Substitutions in a nanobody against an archaeal CBS domain protein

Target, a CBS domain-containing protein from Candidatus Bathyarchaeota: MGIEGREPLDLELTPKMIVREAMSSPVVTAEEESRVVDVARVMEENNVGSIIVVRANGHPVGIVTERDIVIRVVARGAVPADVKAKEVMSSPLTTVDPETSFIDAMSLMNRLNIRRLGVTYRGELVGLVSDRDILRMVPTIIEIVQERSRIMSGGSLTGPSLVGYCDLCGIYSTNLRSVEGEFLCEDCRTEAED

Starting binder, a nanobody (VHH) of 124 residues: EVQLVESGGGVVQPGGSLRLSCAASGFTISTYILYWYRQAAGIERELIASIFSAGFTNYVDSVKGRFTISRDNSENTMYLQMNSLRAEDTGLYYCAASSKHPSNPNNLSDLDYWGQGTLVTVSS

Predicted complex (target, then binder):
């Protein structure tokens, strides 16, 4: 029998982790004809490390990062006032919808070897999300799970522990730990460490 | 001449409701992203809600669940329904618009149009 009422506090109360929750919105943009010196000023003024590049009609076409400016402009001895955003941007911009899960977004970024995704809703750019944006959400999730574990454990004698089902064997455990992105029970953790 | 004109501000008790309107003239809002900002005394103007042309909405945490942004393109007007008002909601409320591409709230000069603001006072 499952736990009744507010059960399982550790798993069911874990918020659905979708891109909408981690993305920056509104996004900071620059037109493709903008000078890199002006793009850099926009980055500084908005405290952002990347800018989505758009056409005059608003269509997103690419992204410029601080690293792009360092490598493609400064390291090549170019003058930022003489270089346009379209000349240094990474294109095309890969996009996902706001309901895309963190796991799917991270998987896509890893597969394509990119660290940022545009977020579009019905064809309209509505946000920008990075792997760092998603990773910043992880401590909050852990805190929620840990607090709910303490409630479930009734004054636990152990430190923070996770409860739920082992990702490898499927058995319910009150002592899950994260191992390489999976939550494993004590038995499965011991085998993996060996 | 392009204008955004806010209305609907006033004095209300805690827990009360107000509906703000932002009427646009001189341009058609249908392709614009629309915004509500709030400025409390001694604090910089802050973005609190936005609505994109396709209807996607975004809110800051302090107003989620209490405030609802909406648009009526046929009336060329945007609204902010404010429920469960609190003392900390007191301030000047501004509407703003940008073309199809969103602007960052930290750079207020990048928004295309601004209203003059309407005062909301929440006091017992």
């Amino acid at each position: 029998m499952g736990i009744e009422g507010r059960e399982p506090l550790d798993l069911e109360l874990t918020p659905k982790m979708i891109v909408r929750e981690a993305m920056s919105s509104p996004v900071v943009t620059a037109e493709e004809e903008s000078r890199v010196v002006d793009v850099a000023r926009v980055m500084e003024e908005n405290n952002v490390g990347s800018i989505i590049v758009v056409r005059a009609n608003g269509h997103p076409v690419g992204i410029v990062t601080e690293r792009d400016i360092v490598i493609r402009v400064v390291a090549r001895g170019a003058v930022p006032a003489d270089v346009k955003a379209k000349e240094v941007m990474s294109s095309p911009l890969t996009t996902v919808d706001p309901e895309t899960s963190f796991i799917d977004a991270m998987s896509l970024m890893n597969r394509l070897n990119i660290r940022r995704l545009g977020v579009t809703y019905r064809g309209e750019l509505v946000g920008l999300v990075s792997d760092r944006d998603i990773l910043r959400m992880v401590p909050t999730i852990i805190e929620i799970v840990q607090e709910r574990s303490r409630i479930m454990s009734g004054g636990s004698l152990t430190g923070p522990s996770l409860v739920g089902y082992c990702d490898l064997c499927g058995i319910y455990s009150t002592n899950l730990r994260s191992v390489e992105g999976e939550f494993l029970c004590e038995d499965c953790r011991t085998e993996a460490e060996d | 001449e392009v204008q955004l004109v806010e209305s609907g501000g006033g004095v209300v008790q805690p827990g009360g409701s107000l509906r703000l309107s932002c009427a646009a003239s001189g341009f058609t809002i249908s392709t614009y992203i629309l915004y509500w900002y709030r400025q409390a005394a001694g604090i910089e103007r802050e973005l609190i809600a936005s609505i994109f042309s396709a209807g996607f909405t975004n809110y800051v945490d302090s107003v989620k669940g209490r405030f609802t942004i909406s648009r009526d393109n046929s009336e060329n007007t945007m609204y902010l329904q404010m429920n469960s008002l609190r003392a900390e909601d007191t301030g000047l409320y501004y509407c703003a618009a940008s073309s199809k591409h969103p602007s960052n709230p930290n750079n207020l000069s990048d928004l295309d149009y601004w209203g003059q603001g309407t005062l909301v006072t929440v006091s017992s």

The site spans strands, loops and helices of the target. In the binder's CDR2 loop, F52, S53 and A54 meet the target's Y121 to V126 stretch, while F56, T57 and N58 extend toward target R20, M23 and S25. Framework L47 and CDR3 P105 rest on target P26, and CDR3 also reaches target N46. Numbering is sequential along each chain and follows no antibody scheme. Nothing here is measured: all structures and effects on binding are model predictions.

The first mutant carries N104D in CDR3, and there is reason to expect that it binds more weakly than the starting design. Binder N104 lies against N46 on a target helix. Aspartate has nearly the same shape but adds a negative charge and cannot donate a side-chain hydrogen bond, which may suit it poorly near target E45. The mutant has no reliable pose in which to check this, and N104 stays.

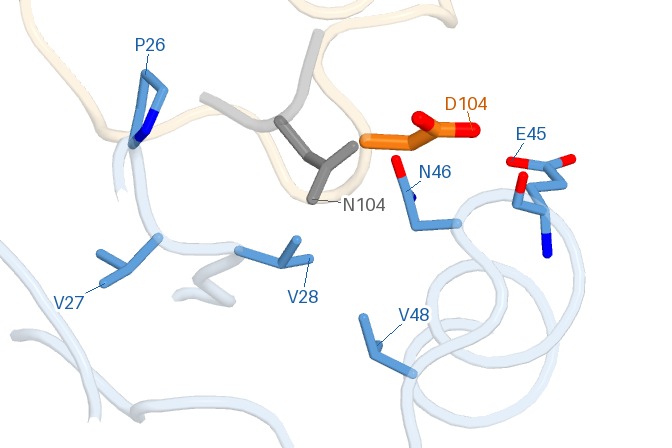
N104D laid onto the earlier pose near target E45 and N46, with the old side chain gray, the new one orange and target residues blue. The close-ups each come from a single predicted structure, whose polar contacts are dashed; some don't hold up in repeat predictions, and the text doesn't count them.

In the I33Y mutant, predicted recognition of the target is about equal to that of the starting design. I33, in CDR1, only grazes target E124, whereas tyrosine lies against it and forms a hydrogen bond. Elsewhere, binder A54 gains contact with target E124, and binder S103 and N106 bond to target T29 and N46, while binder N104 loses its packing on N46. The added contacts bring no evident benefit, and the substitution is not kept.

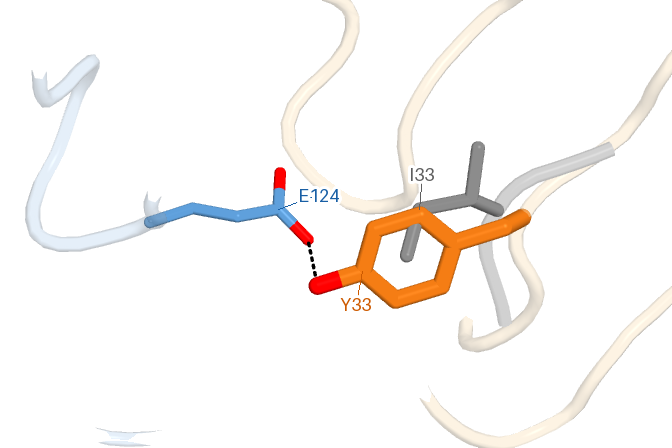
I33Y beside target E124.

Upon F56R, the complex is predicted to form far less readily. The F56 ring in CDR2 sits among target R20, M23, P98, Y121 and V126, and the mutant cannot be placed with confidence. Arginine probably fits this largely nonpolar pocket badly, and it would also bring a positive charge close to target R20. F56 is retained.

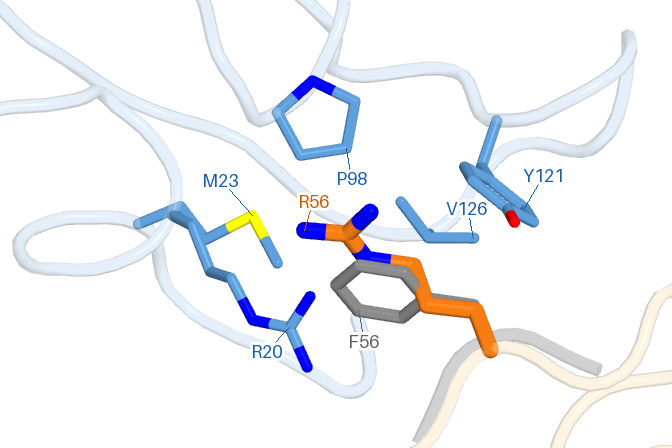
F56R laid onto the earlier pose among target R20, M23, P98, Y121 and V126.

Comparing F52Y plus N104D with the starting design gives a large predicted binding advantage to the starting design. There, CDR2 F52 covers target E124 and V126, and binder N104 touches target N46. No dependable pose emerges for the mutant. The drop exceeds that of N104D alone, suggesting that the added hydroxyl carries a cost in this background, and neither substitution is kept.

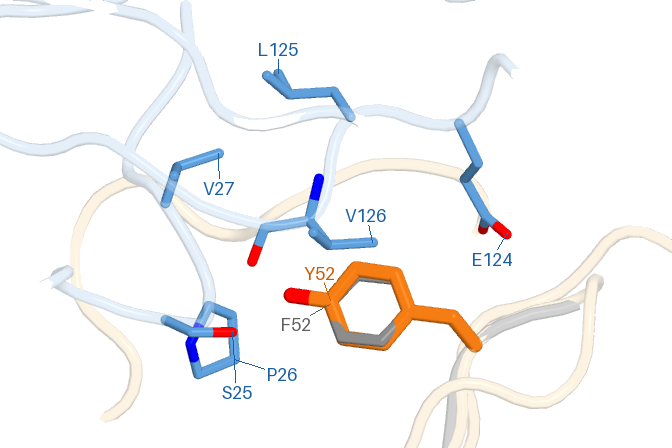
F52Y laid onto the earlier pose near target S25, E124 and V126.

N58F, when placed in the starting design, favorably shifts predicted binding. The CDR2 asparagine forms a hydrogen bond to the backbone of target S25. Phenylalanine gives that up and lays its ring against M23 and S25 in the same target loop. Covering the nonpolar methionine plausibly returns more than a hydrogen bond for which water can compete. This mutant becomes the best design so far, and F58 is carried forward.

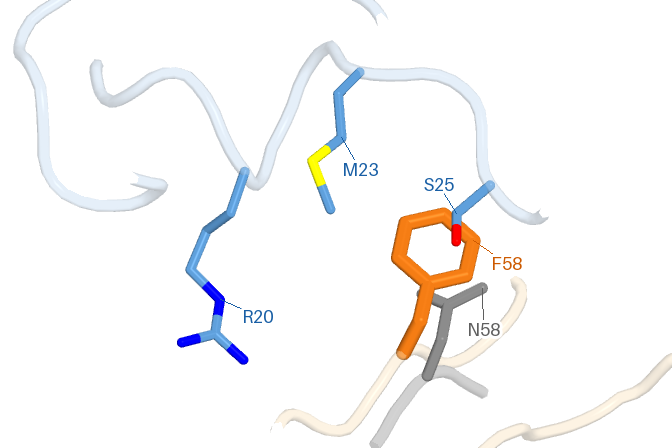
N58F with target R20, M23 and S25.

With A54W and H101F together, there is reason to expect much weaker binding than in the best design so far. CDR2 A54 fits against target Y121 and R122, and its backbone bonds to target E124. CDR3 H101 touches target P26, V27, T29, L125 and V126 and hydrogen bonds to the backbone of V27 and L125. Tryptophan may be too bulky, and phenylalanine cannot make the histidine's bonds. The mutant has no trustworthy pose and the two effects cannot be separated, but both substitutions are dropped.

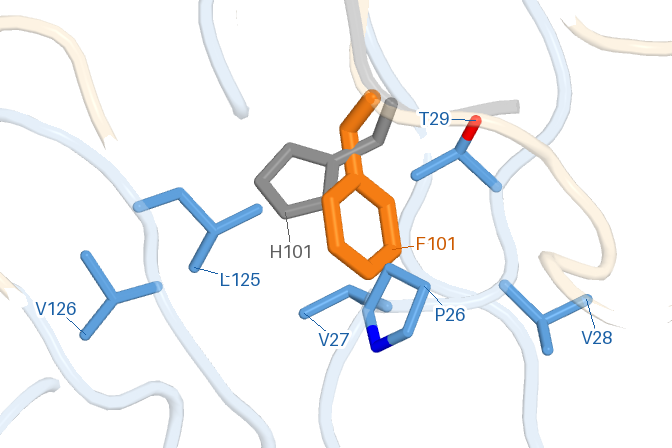
H101F laid onto the earlier pose near target V27, T29, L125 and V126.

In the F52L mutant, modelled recognition of the target is poorer than in the best design so far. Leucine still touches target V126 but no longer reaches E124. Next door, binder S53 loses its hydrogen bonds to target E124, and binder A54 leaves target R122. New contacts from binder F58, P102 and N104 to target S24, P26 and E45, respectively, do not make up the difference. A broad aromatic ring may help seat this part of CDR2 on the target strand, and F52 stays.

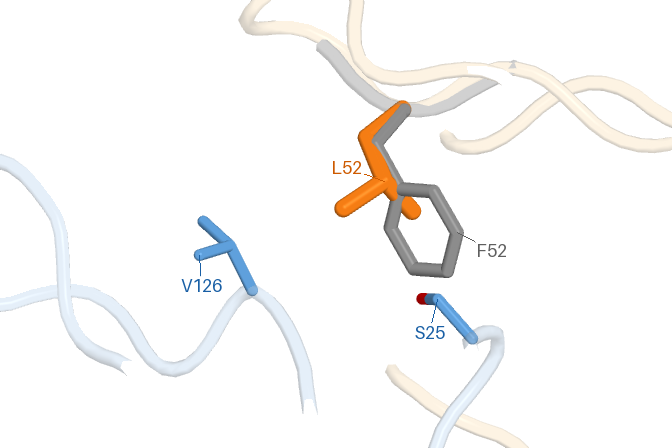
F52L near target S25 and V126, with the old binder laid onto the new pose.

Upon H101L, the complex is expected to form far less readily than with the best design so far. Leucine is close to histidine in size, but its side chain cannot hydrogen bond to the backbone of target V27 or L125, and the mutant finds no convincing placement. A likely reason is that a nonpolar group here would cover polar backbone atoms without giving them a partner. The substitution is set aside.

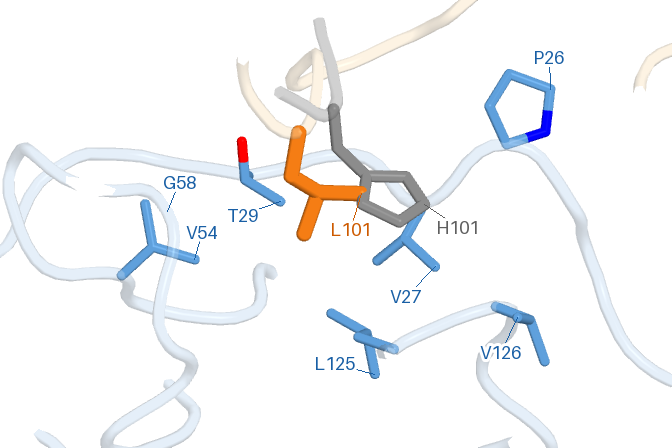
H101L laid onto the earlier pose near target V27, T29, G58 and L125.

Between the mutant with Y35V plus A54W and the best design so far, the predicted binding advantage lies heavily with the latter. Y35, in CDR1, rests on target P26, and the shorter valine may fall short of that ring. Tryptophan again replaces an alanine that already touches target Y121 and R122. The mutant's pose is uncertain, and it is not kept. Both mutants containing A54W fare badly, which suggests crowding, although each carries another substitution that could be responsible.

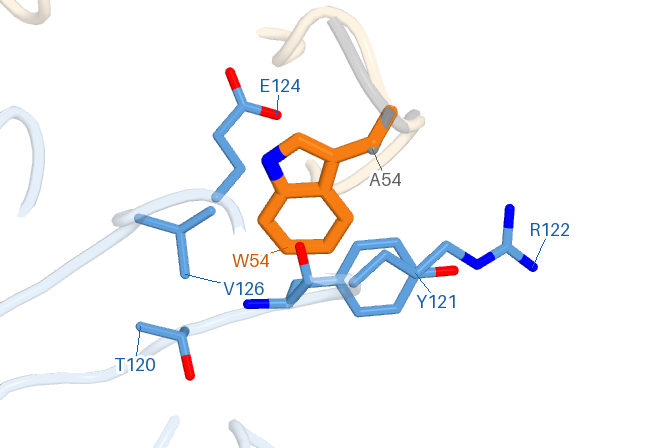
A54W laid onto the earlier pose near target Y121, R122 and E124.

F56S, when placed in the best design so far, shifts computed binding very unfavorably. Serine is too short to replace the ring's contacts with target R20, M23, P98, Y121 and V126, and no reliable complex is obtained. A small polar residue and a long charged one both do poorly here, so the pocket probably needs nonpolar bulk. F56 remains.

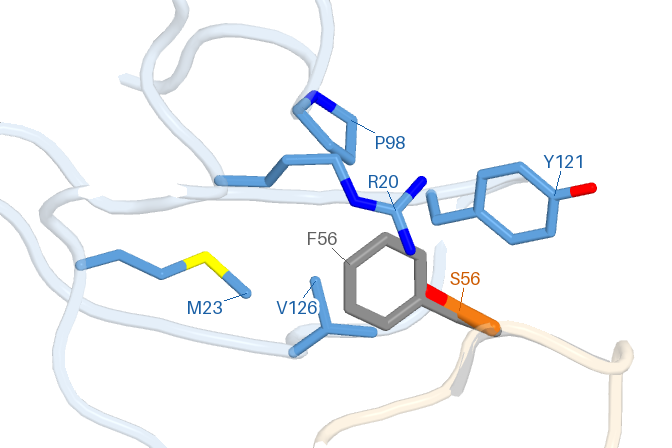
F56S laid onto the earlier pose among target R20, M23, P98, Y121 and V126.

For K100Y combined with H101L, there is reason to expect far weaker binding than in the best design so far. K100, in CDR3, forms a salt bridge with target E31 that neutral tyrosine cannot make, and leucine again removes the histidine's bonds to the target backbone. The mutant cannot be positioned reliably and is dropped. Since H101L alone already causes a large loss, the result says little about K100Y.

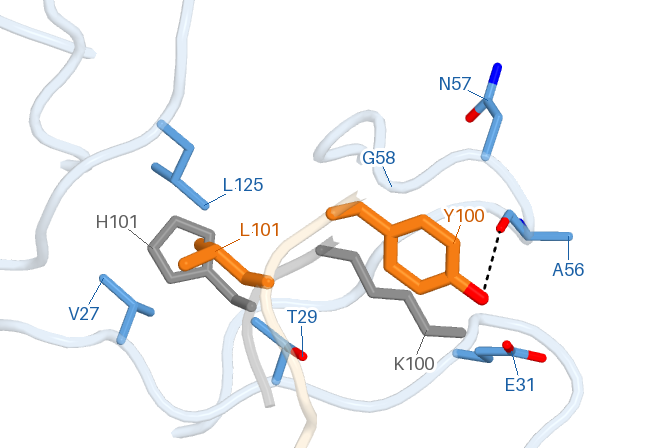
H101L and K100Y with target V27, T29, E31, A56 and L125.

In the S53R mutant, predicted recognition of the target is improved over the best design so far. CDR2 S53 bonds to target E124 through both backbone and side chain. Arginine keeps the backbone bond, lies along the glutamate and forms a salt bridge with it. The charge pairing and added packing probably account for the gain, which comes even though binder H101 loses its bond to the backbone of target V27. R53 joins F58 in the best design so far.

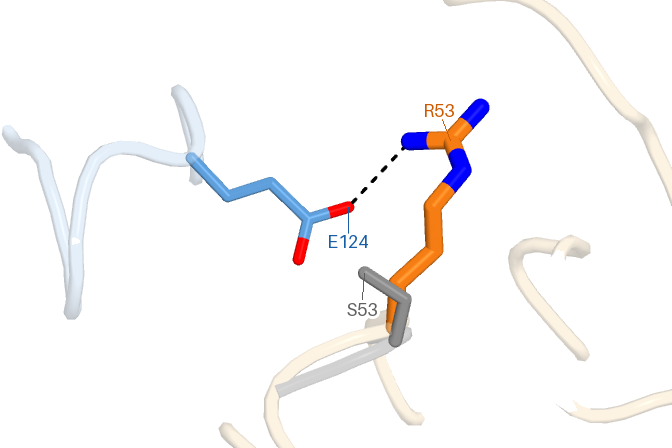
S53R beside target E124.

Upon F52L and F58L together, the complex is predicted to form far less readily. In the best design so far, binder F52 covers target E124 and V126, and binder F58 covers target M23 and S25. The mutant has no well-defined pose. Leucine is nonpolar too, so the loss may reflect the missing reach and flat faces of the rings. F52L is unfavorable alone in an earlier background, and the share due to F58L is not isolated. Both phenylalanines stay.

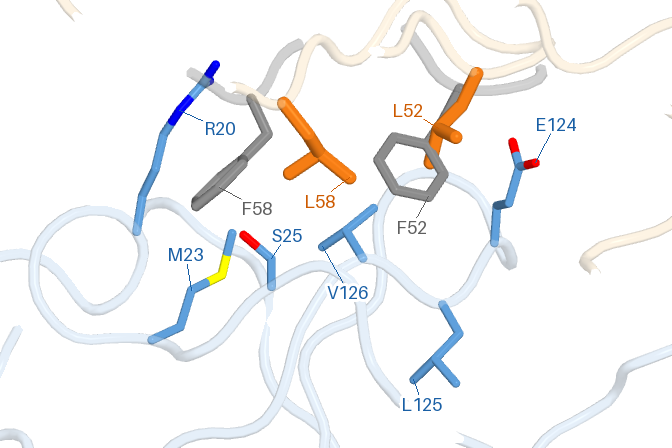
F52L and F58L with target M23, S25, E124 and V126.

F52Y plus H101N against the best design so far is roughly a tie in predicted binding. Tyrosine preserves the ring contacts with target E124 and V126 and adds a hydrogen bond to target S25. Asparagine gives up the histidine's packing on target T29 and L125 but bonds to the L125 backbone. Tyrosine can therefore be accommodated at binder position 52, and its poor showing alongside N104D seems to depend on context. The pair is not carried forward.

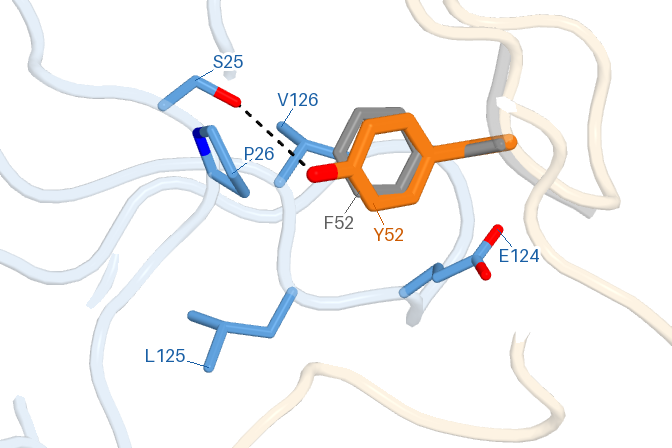
F52Y with target S25, E124 and V126.

H101N, when placed alone in the best design so far, leaves predicted binding about where it is. The histidine's packing on target T29 and L125 gives way to hydrogen bonds, from the asparagine's backbone to T29 and from its side chain to the L125 backbone. Set beside H101L, this suggests that the ability to hydrogen bond matters more here than ring shape or bulk. The best design so far is unchanged.

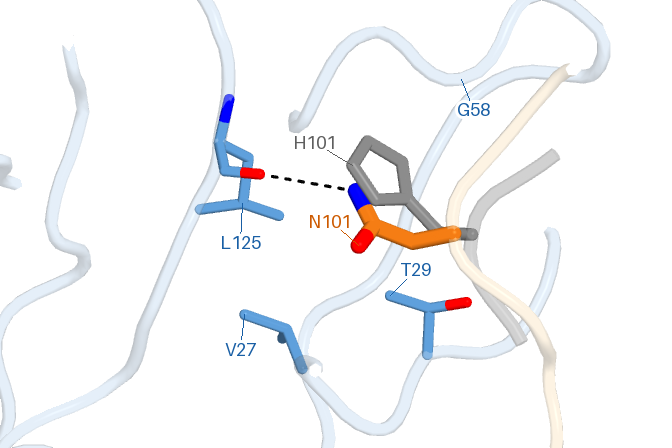
H101N with target V27, T29, G58 and L125.

With H101N and L111Y together, there is reason to expect stronger binding than in the best design so far. Binder N101 again trades the histidine's packing for a bond to the backbone of target L125, and now touches target V27. L111, also in CDR3, has no consistent target contact, and tyrosine only brushes target P26. Elsewhere, binder K100, S103 and N106 gain hydrogen bonds to the backbone of target A56, T29 and E45, respectively. Because H101N alone is a tie, the gain points to L111Y, at least alongside N101. Its marginal contact does not explain the result, though it may help position the loop. Both substitutions are kept.

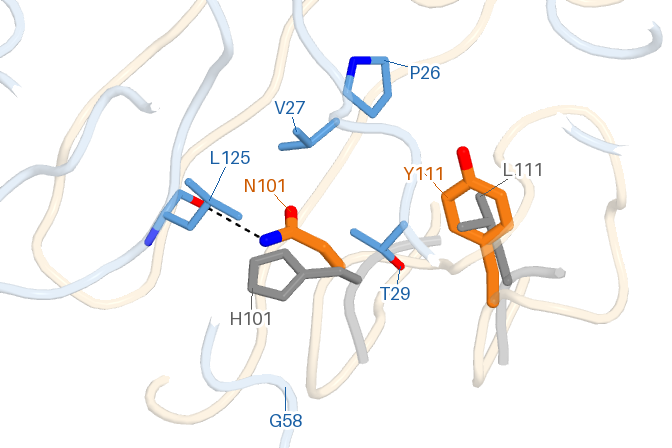
H101N and L111Y with target P26, V27, T29 and L125.

The best design overall carries S53R, N58F, H101N and L111Y. It is predicted to bind far better than the starting design, and its interface is modelled with confidence.

Final sequence: EVQLVESGGGVVQPGGSLRLSCAASGFTISTYILYWYRQAAGIERELIASIFRAGFTFYVDSVKGRFTISRDNSENTMYLQMNSLRAEDTGLYYCAASSKNPSNPNNLSDYDYWGQGTLVTVSS

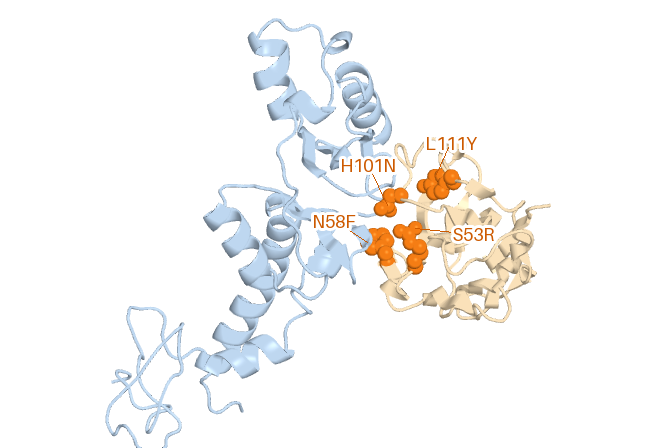
The whole final complex, with the target pale blue, the binder pale orange and the side chains that differ from the start as orange spheres.

The predictions favor a binder whose CDR2 presents aromatic rings to the target's nonpolar patches. Binder F56 fills the pocket around target M23, P98, Y121 and V126, binder F52 spans target E124 and V126, and binder F58 covers target M23 and S25. Among these rings, arginine at position 53 is preferred to serine as a partner for target E124. Alanine is the safer choice at binder position 54, although tryptophan is seen there only in combination.

In CDR3, the predictions favor polar side chains at the target's backbone and helix. Binder position 101 takes histidine or asparagine beside target V27 and L125, and position 104 prefers asparagine to aspartate near target E45 and N46. Tyrosine at binder position 111 helps in the company of N101, perhaps indirectly. The final model also has binder K100 and K64 in salt bridges with target E31 and E21, and binder L47 and P105 against target P26, but no mutant isolates their worth.

The changes to avoid on the binder, by these predictions, are arginine or serine at 56, leucine at 52, a nonpolar side chain at 101 and a negative charge at 104. An extra hydrogen bond is not enough reason to keep a substitution: I33Y adds bonds without a predicted gain, while N58F gives one up and is predicted to bind better.